Minibinder design against a Bacteroidales DUF4251 domain-containing protein

The binder covers a surface of the DUF4251 domain-containing protein from Bacteroidales made up of a short helix, the exposed faces of several strands, and nearby loops. Acidic side chains are interspersed there with aromatic and small nonpolar ones. The starting design is a 66-residue minibinder that lays two helices across this surface. Every structure and binding outcome described here comes from calculation, and none from measurement.

Target sequence: MRKQAITAVMLGYFTACLGQGPWKLNLHCQEENINLKLDLYEESISVPGLEDFGPMNGFLGGNIYGVWYVAGFDIKNERSANITIANDLGSEDQKLTLTQTSDSTYMLKFLGHNFVKRVQGKKLVKIPSEMEMRVKPL

Starting design: MSEELEERVQKFLRKFLRRYERYNKPDEEKREIAKKIMRKLARKAEKRGVEFSEELEEEIEEFFGQ

Co-folded model of the target and the binder:
């Protein structure tokens, strides 16, 4: 009876809501000193080192090697989005999920192989594949 | 001014293509993602008024034809 749950295609619904909602965020993971700035409604985020291309949908930054800009996204529902990031040299990309876990927290999970790293001494070391992010003022 | 912006953007895109060839070309999923990223970056550059050299245009066309 309820076996035909149809997952609605999110693009049509979110087009009407551009500019508002839970996907304009400034997120911070204190344990890792990592930031994720997002605006999935419009390209309003200036990405450090990529200013020549104009504003984008966001970037992952902080205690990581390189700058990872938002290259694509798919909002699944009001609490979950899939995001594709790419490094500023274009040599790597990474998919992640971002899930709201409370009014002020999100869980970031890298899907599959995690290419995001930080400098530790003379080496590049992978960052955690999951981290809790806290909402900060915009 | 605009010539400096064009030089920086074209240099970035050539570096992108070079690193893609080195690291991502054999992987079909990575290749398709890289094409989407290049298309996005090229469109953003065009919105900024950047004109690509003939050499870069040929490189980009080859990239999309892979």
């Amino acid at each position: 009876m309820r076996k035909q749950a149809i997952t609605a295609v999110m693009l049509g619904y979110f087009t009407a809501c551009l500019g508002q909602g839970p996907w304009k965020l400034n997120l911070h993971c204190q344990e890792e000193n990592i930031n994720l700035k997002l605006d999935l409604y419009e390209e309003s985020i200036s990405v450090p080192g990529l200013e020549d291309f104009g504003p984008m949908n966001g970037f992952l930054g902080g205690n990581i090697y390189g700058v990872w800009y938002v290259a694509g996204f798919d909002i699944k529902n009001e609490r979950s989005a899939n995001i594709t990031i790419a490094n500023d040299l274009g040599s790597e990309d990474q998919k992640l999920t971002l899930t709201q876990t409370s009014d002020s927290t999100y869980m970031l999970k890298f899907l599959g192989h995690n290419f995001v790293k930080r400098v530790q001494g003379k080496k590049l070391v992978k960052i955690p594949s999951e981290m809790e992010m806290r909402v900060k003022p915009l | 001014m605009s010539e400096e912006l064009e030089e920086r953007v074209q240099k970035f895109l050539r570096k992108f293509l070079r690193r893609y060839e080195r690291y991502n070309k054999p992987d079909e999923e990575k290749r398709e993602i890289a094409k989407k990223i290049m298309r996005k970056l090229a469109r953003k550059a065009e919105k900024r008024g950047v004109e690509f050299s003939e050499e870069l245009e040929e490189e980009i066309e080859e990239f999309f034809g892979q």

Each step alters the working design, meaning the best-ranked sequence so far, and is compared with it. Changes are always made in the binder.

Step 1. Methionine goes in place of Phe12 in the first helix, and leucine in place of Ile37 in the second. Phe12 lies against the target's Leu50, Phe53 and Asp88, and Ile37 against its Tyr69 and Ala71. The variant is a much poorer predicted binder and is dropped. No reliable pose emerges, so its contacts are unknown. Both changes keep nonpolar character but alter shape, which may spoil the fit, although this step cannot show which matters more.

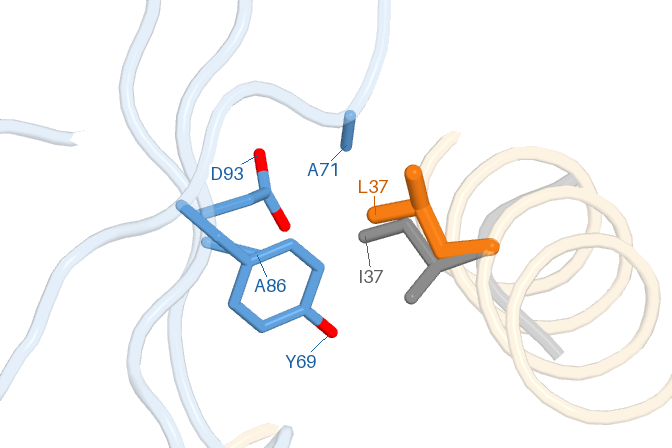
Leucine in place of Ile37, with the variant overlaid on the earlier pose near target Tyr69, Ala71, Ala86 and Asp93; close-ups show the old side chain in gray, the new in orange and target residues in blue. These views use one predicted model apiece and draw its polar contacts as dashes; the text follows the consensus of the predictions, so the two can differ.

Step 2. Lysine is put in place of Leu13, a first-helix residue that rests on the target's Phe53. Predicted affinity falls sharply, and Leu13 stays. The calculation cannot place the variant with confidence. A likely reason is that a charged group pays heavily for leaving water to join a nonpolar contact.

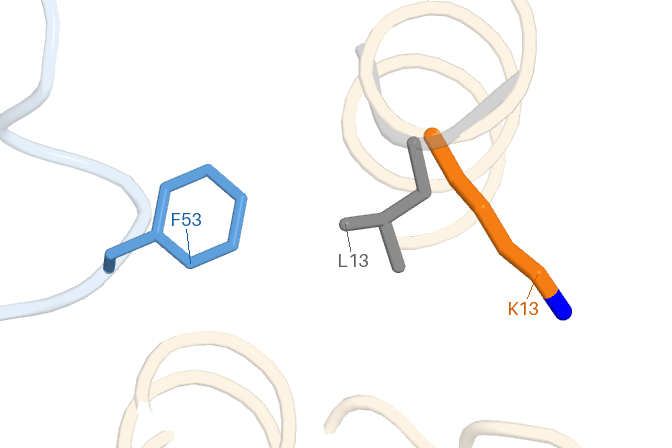
Lysine in place of Leu13, overlaid on the earlier pose beside target Phe53.

Step 3. This variant has arginine in place of Val9, which touches the target's Phe53 from the first helix, and threonine in place of Ile33, which meets target Asp93 from the second. The calculation strongly disfavors the pair, and neither is kept. There is no dependable model of the complex. Each change makes a nonpolar contact residue more polar, and either or both could be responsible.

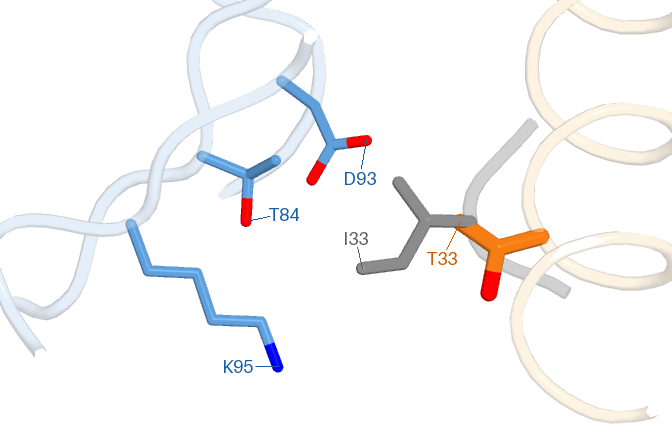
Threonine in place of Ile33, overlaid on the earlier pose near target Thr84, Asp93 and Lys95.

Step 4. Tyrosine is tried in place of Leu5, which sits early in the first helix against the target's Asp52. The design ranks worse and is set aside. Its pose is uncertain, so any explanation is tentative, but a bulky, neutral ring may offer little to an acidic neighbor.

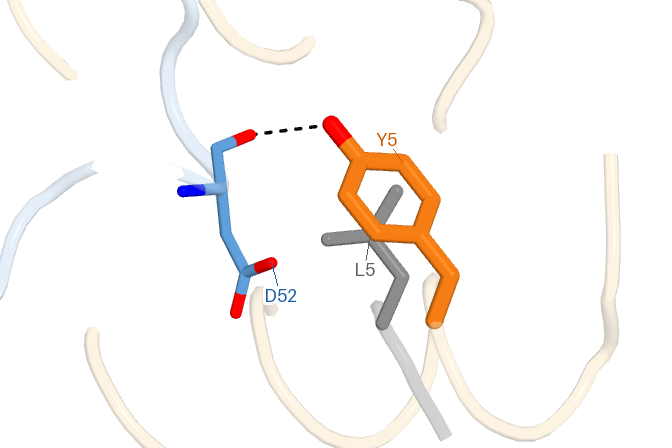
Tyrosine in place of Leu5, with target Asp52.

Step 5. The second helix receives glutamate in place of Lys30 and phenylalanine in place of Arg48. Lys30 forms a salt bridge with the target's Asp93, while Arg48 hydrogen-bonds to the backbone of target Glu51 and Asp52 and leans on Phe53. Together the changes are predicted to be deleterious, and both are discarded. No trustworthy pose is found. Glutamate could repel Asp93, and phenylalanine cannot supply arginine's hydrogen bonds, but the two effects cannot be separated.

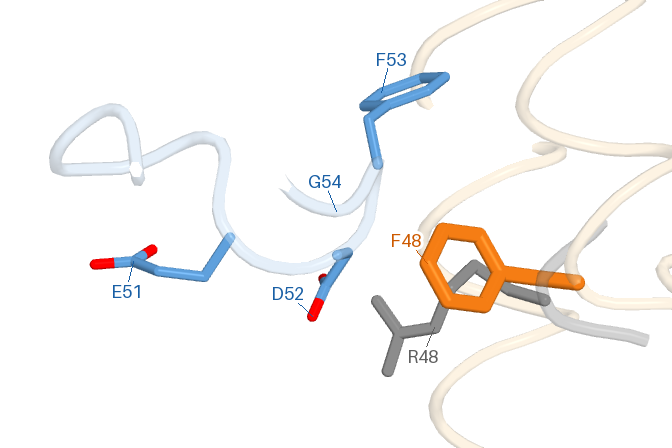
Phenylalanine in place of Arg48, with target Glu51, Asp52, Phe53 and Gly54.

Step 6. Arginine is put in place of Leu5, the residue lying against the target's Asp52. The result is a better predicted binder and becomes the working design. Arg5 keeps the contact with Asp52 and adds a salt bridge to it. Elsewhere, the binder's Arg48 gains contact with target Gly54 and gives up its hydrogen bond to the Glu51 backbone. The benefit probably comes from complementary charge, which neither leucine nor tyrosine provides.

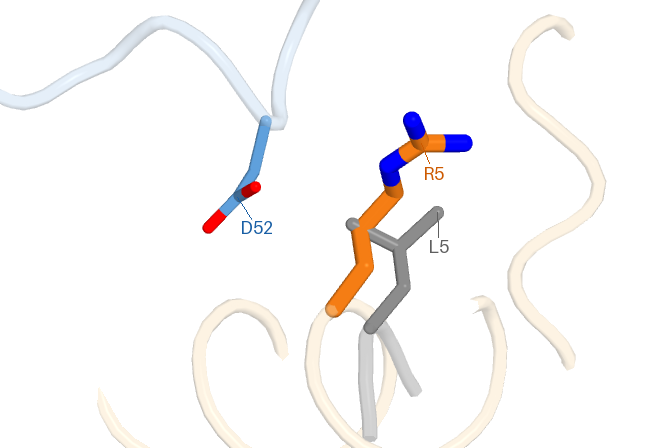
Arginine in place of Leu5, with target Asp52.

Step 7. Leucine goes in place of Phe16, whose ring extends from the first helix to the target's loop residue Gly90. Predicted affinity falls, so the phenylalanine is retained. Leu16 still reaches Gly90, but the binder's Tyr23 loses contact with target Ser91, and its Asn24 no longer hydrogen-bonds to that serine's backbone. The larger ring may help seat this end of the helix against the loop.

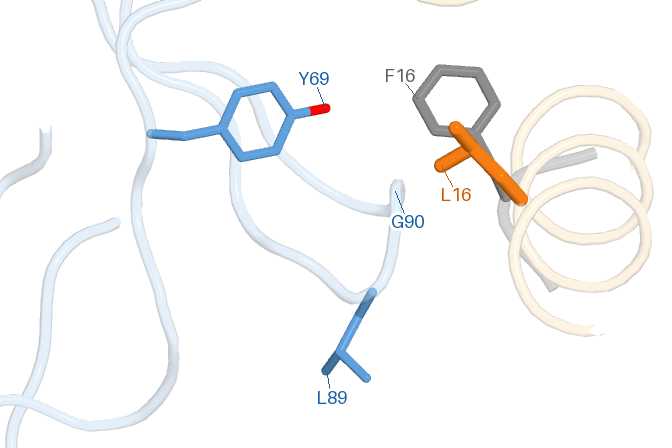
Leucine in place of Phe16, with target Tyr69, Leu89 and Gly90.

Step 8. The change is arginine in place of Lys44 in the second helix. The lysine makes a salt bridge with the target's Glu43, lies against Phe53 and Met56, and hydrogen-bonds to the backbone of Pro55. This variant ranks far worse and is not carried forward. Arg44 reproduces all those interactions, though binder Tyr23 parts from target Ser91 and binder Leu41 from target Tyr69. The contacts hardly account for so large a drop; perhaps the broader tip of arginine shifts the binder.

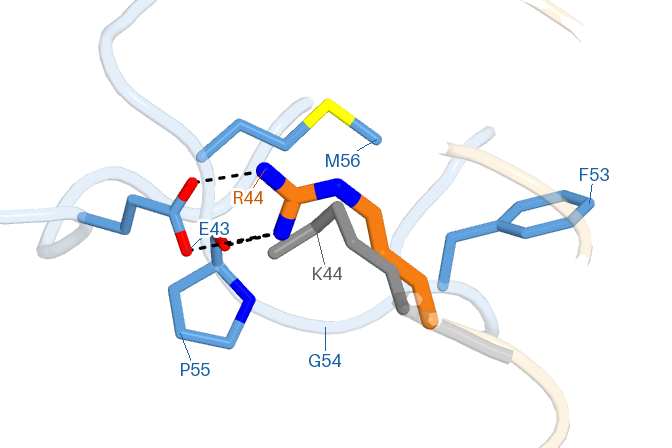
Arginine in place of Lys44, with target Glu43, Phe53, Gly54, Pro55 and Met56.

Step 9. Threonine in place of Val9 is combined with isoleucine in place of Leu41. In the working design, Val9 touches the target's Asp52 and Phe53, and Leu41, on the second helix, touches Phe53 and Tyr69. The combination is strongly disfavored by the calculation and is rejected. Ile41 keeps the same partners, whereas Thr9 retains only Phe53. The binder also loses the salt bridge from Arg5 to Asp52 and the contact of Leu13 with Phe53. This suggests a loosened first helix, without showing which change loosens it.

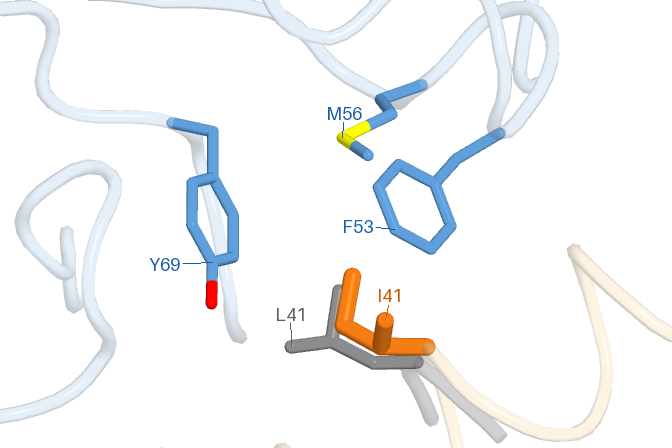
Isoleucine in place of Leu41, with target Phe53, Met56 and Tyr69.

Step 10. Leucine is tried in place of Phe12, which spans the target's Leu50, Phe53 and Asp88. The change is predicted to be highly deleterious, and Phe12 remains. The variant has no well-defined pose. Leucine is nonpolar too, so the loss suggests that this site needs the reach or flat face of the ring.

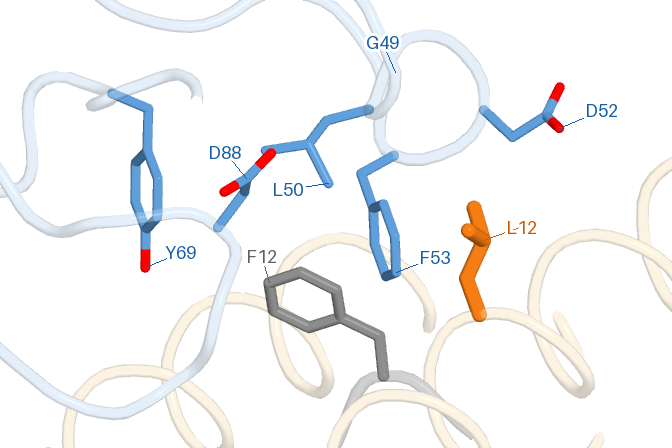
Leucine in place of Phe12, with target Gly49, Leu50, Asp52, Phe53, Tyr69 and Asp88.

Step 11. Methionine goes in place of Lys36, a second-helix residue with no consistent target contact. Predicted affinity rises, and the change joins Arg5 in the working design. Met36 settles against Ala71 on one of the target's strands. Alanine offers a charged side chain no partner, but its small nonpolar surface probably suits a flexible, uncharged one.

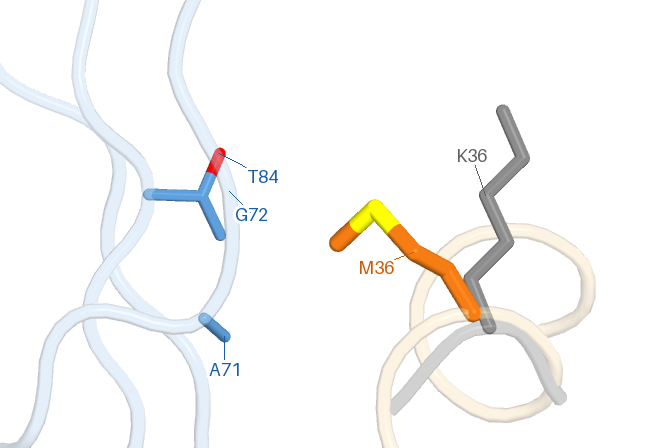
Methionine in place of Lys36, with target Ala71, Gly72 and Thr84.

Step 12. Isoleucine is put in place of Arg8, which forms a salt bridge from the first helix to the target's Asp52. The variant is a far poorer predicted binder, so Arg8 is kept. Ile8 still touches Asp52 but cannot pair with its charge. As at position 5, the aspartate appears to prefer a positive neighbor, even with another arginine already close by.

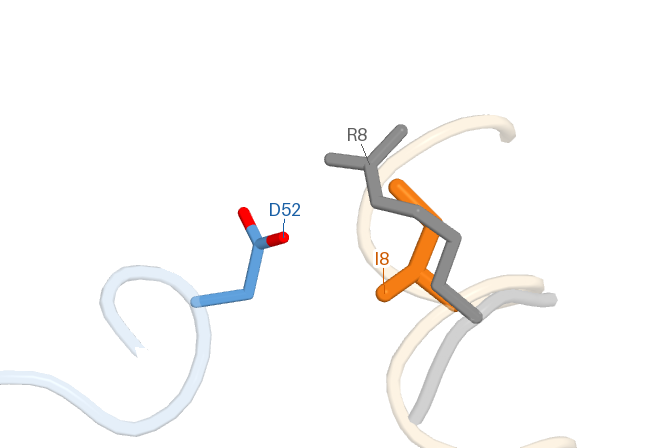
Isoleucine in place of Arg8, with target Asp52.

Step 13. Methionine in place of Phe12 now appears alone, replacing the ring that contacts target Leu50, Phe53 and Asp88. It ranks worse and is not adopted. Met12 holds on to Leu50 and Phe53 but not Asp88. The binder's Phe16 picks up target Asp88 and Leu89, and its Tyr20 picks up Gly90, while its Arg19 leaves Ser91 and its Ile37 leaves Tyr69. Methionine's length may let it stand in for the ring better than leucine does, though still incompletely.

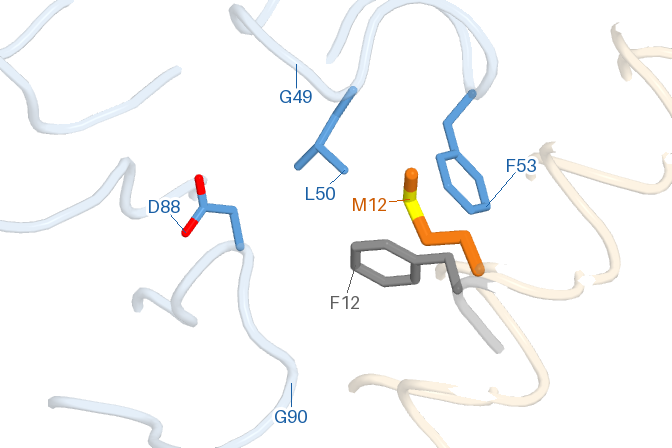
Methionine in place of Phe12, with target Gly49, Leu50, Phe53, Asp88 and Gly90.

Step 14. Glutamine goes in place of Ala45, a small second-helix residue next to the target's Phe53. Predicted affinity falls steeply, and the alanine stays. Gln45 touches Phe53 and hydrogen-bonds to its backbone, as binder Arg48 now also does, and binder Lys44 reaches target Gly54. Farther back along the helix, however, Met36 loses target Ala71, Ile37 loses Tyr69, and Lys40 loses its salt bridge to Glu43. The longer side chain may lever the helix off the strands, costing more than the new hydrogen bonds return.

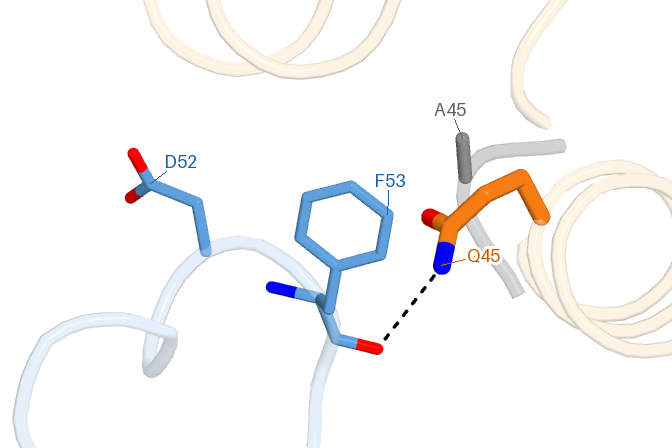
Glutamine in place of Ala45, with target Asp52 and Phe53.

Step 15. Arginine is tried in place of Met36, which rests on the target's Ala71. The calculation heavily disfavors it, leaving Met36 in place. Like the original lysine, Arg36 finds no lasting contact with the target. Both results point to a patch that suits a nonpolar side chain better than a positive one.

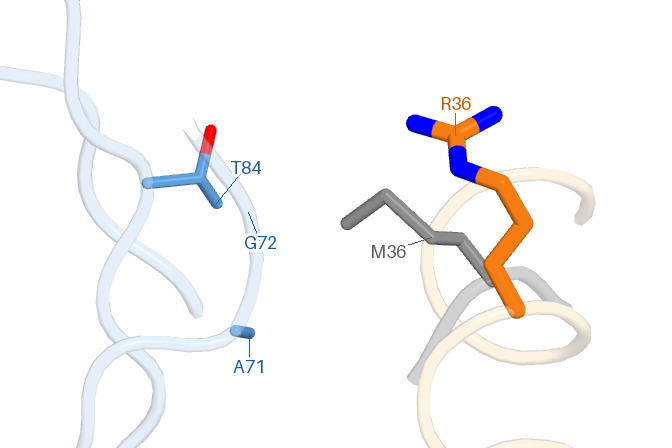
Arginine in place of Met36, with target Ala71, Gly72 and Thr84.

Step 16. Phenylalanine goes in place of Asn24 at the far end of the first helix, and leucine in place of Lys40 in the second. Asn24 by now has no stable target contact, while Lys40 forms a salt bridge with target Glu43 and touches Ala71. The pair is predicted to be beneficial, and both changes enter the working design. Phe24 lies across the target's Ser91, Glu92 and Asp93, and Leu40 covers Tyr69 and Ala71. The binder's Arg43 now makes a salt bridge to target Glu43, which binder Lys44 also presses against. Binder Ile37 moves from Tyr69 and Ala71 to Ala86, and Arg19 leaves Ser91. Added nonpolar coverage, with Glu43 still paired, plausibly explains the gain, but neither change can be credited alone.

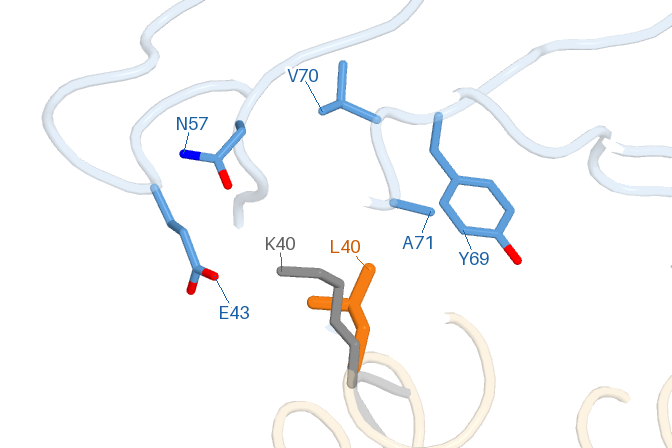
Leucine in place of Lys40, with target Glu43, Asn57, Tyr69, Val70 and Ala71.

Step 17. Isoleucine is put in place of Val9, which contacts the target's Asp52 and Phe53. The change is predicted to be essentially neutral, and the working design keeps valine. Ile9 has the same partners. Binder Lys30 gains a salt bridge to target Glu92, while Lys44 packs less closely with Glu43 and Ala45 loses Phe53. The site seems to tolerate a slightly larger branched side chain without rewarding it.

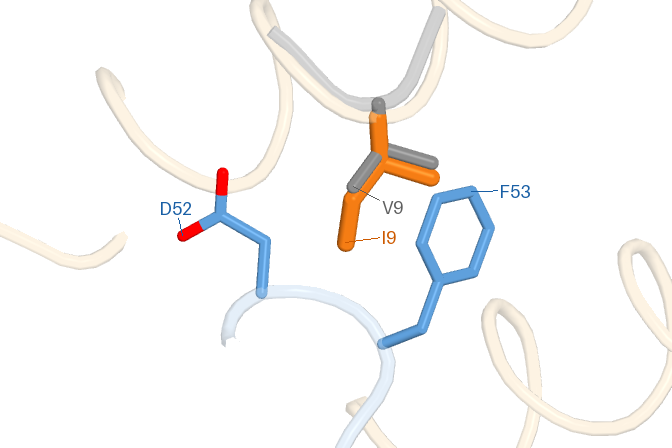
Isoleucine in place of Val9, with target Asp52 and Phe53.

The best design overall is the one from step 16, carrying Arg5, Phe24, Met36 and Leu40. It is a much better predicted binder than the starting design, and its interface is modelled with confidence.

Final design: MSEEREERVQKFLRKFLRRYERYFKPDEEKREIAKMIMRLLARKAEKRGVEFSEELEEEIEEFFGQ

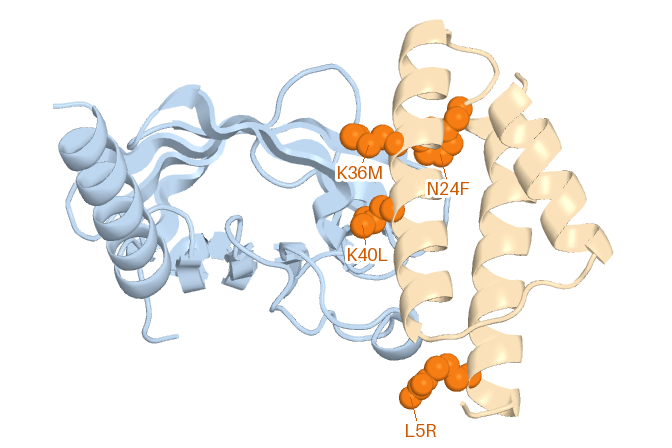
The whole final complex, with the target in pale blue, the binder in pale orange and side chains that differ from the start as orange spheres.

The predictions favor a binder that encloses the target's Phe53 in closely fitting nonpolar side chains: phenylalanine at binder position 12, leucine at 13, valine or isoleucine at 9, and a small alanine at 45, with Leu41 completing the cluster. Around it they favor positive charge, with arginines at 5 and 8 facing target Asp52, and lysine at 44 reaching Glu43 and the Pro55 backbone. Binder Arg43 and Arg48 add polar contacts in the model, though neither is tested alone.

Over the target's Tyr69 and Ala71, the calculations favor uncharged side chains, namely methionine at 36 and leucine at 40. Toward the stretch from Gly90 to Asp93, they favor aromatic rings at 16 and 24. The evidence for positions 24 and 40 applies only to the pair.

The predictions argue against positive charge at 13 or 36, uncharged residues at 5 or 8, glutamine's extra bulk at 45, and the loss of the ring at 12 or 16. Even arginine in place of Lys44 is strongly disfavored, so matching the charge at a position does not ensure a good predicted fit.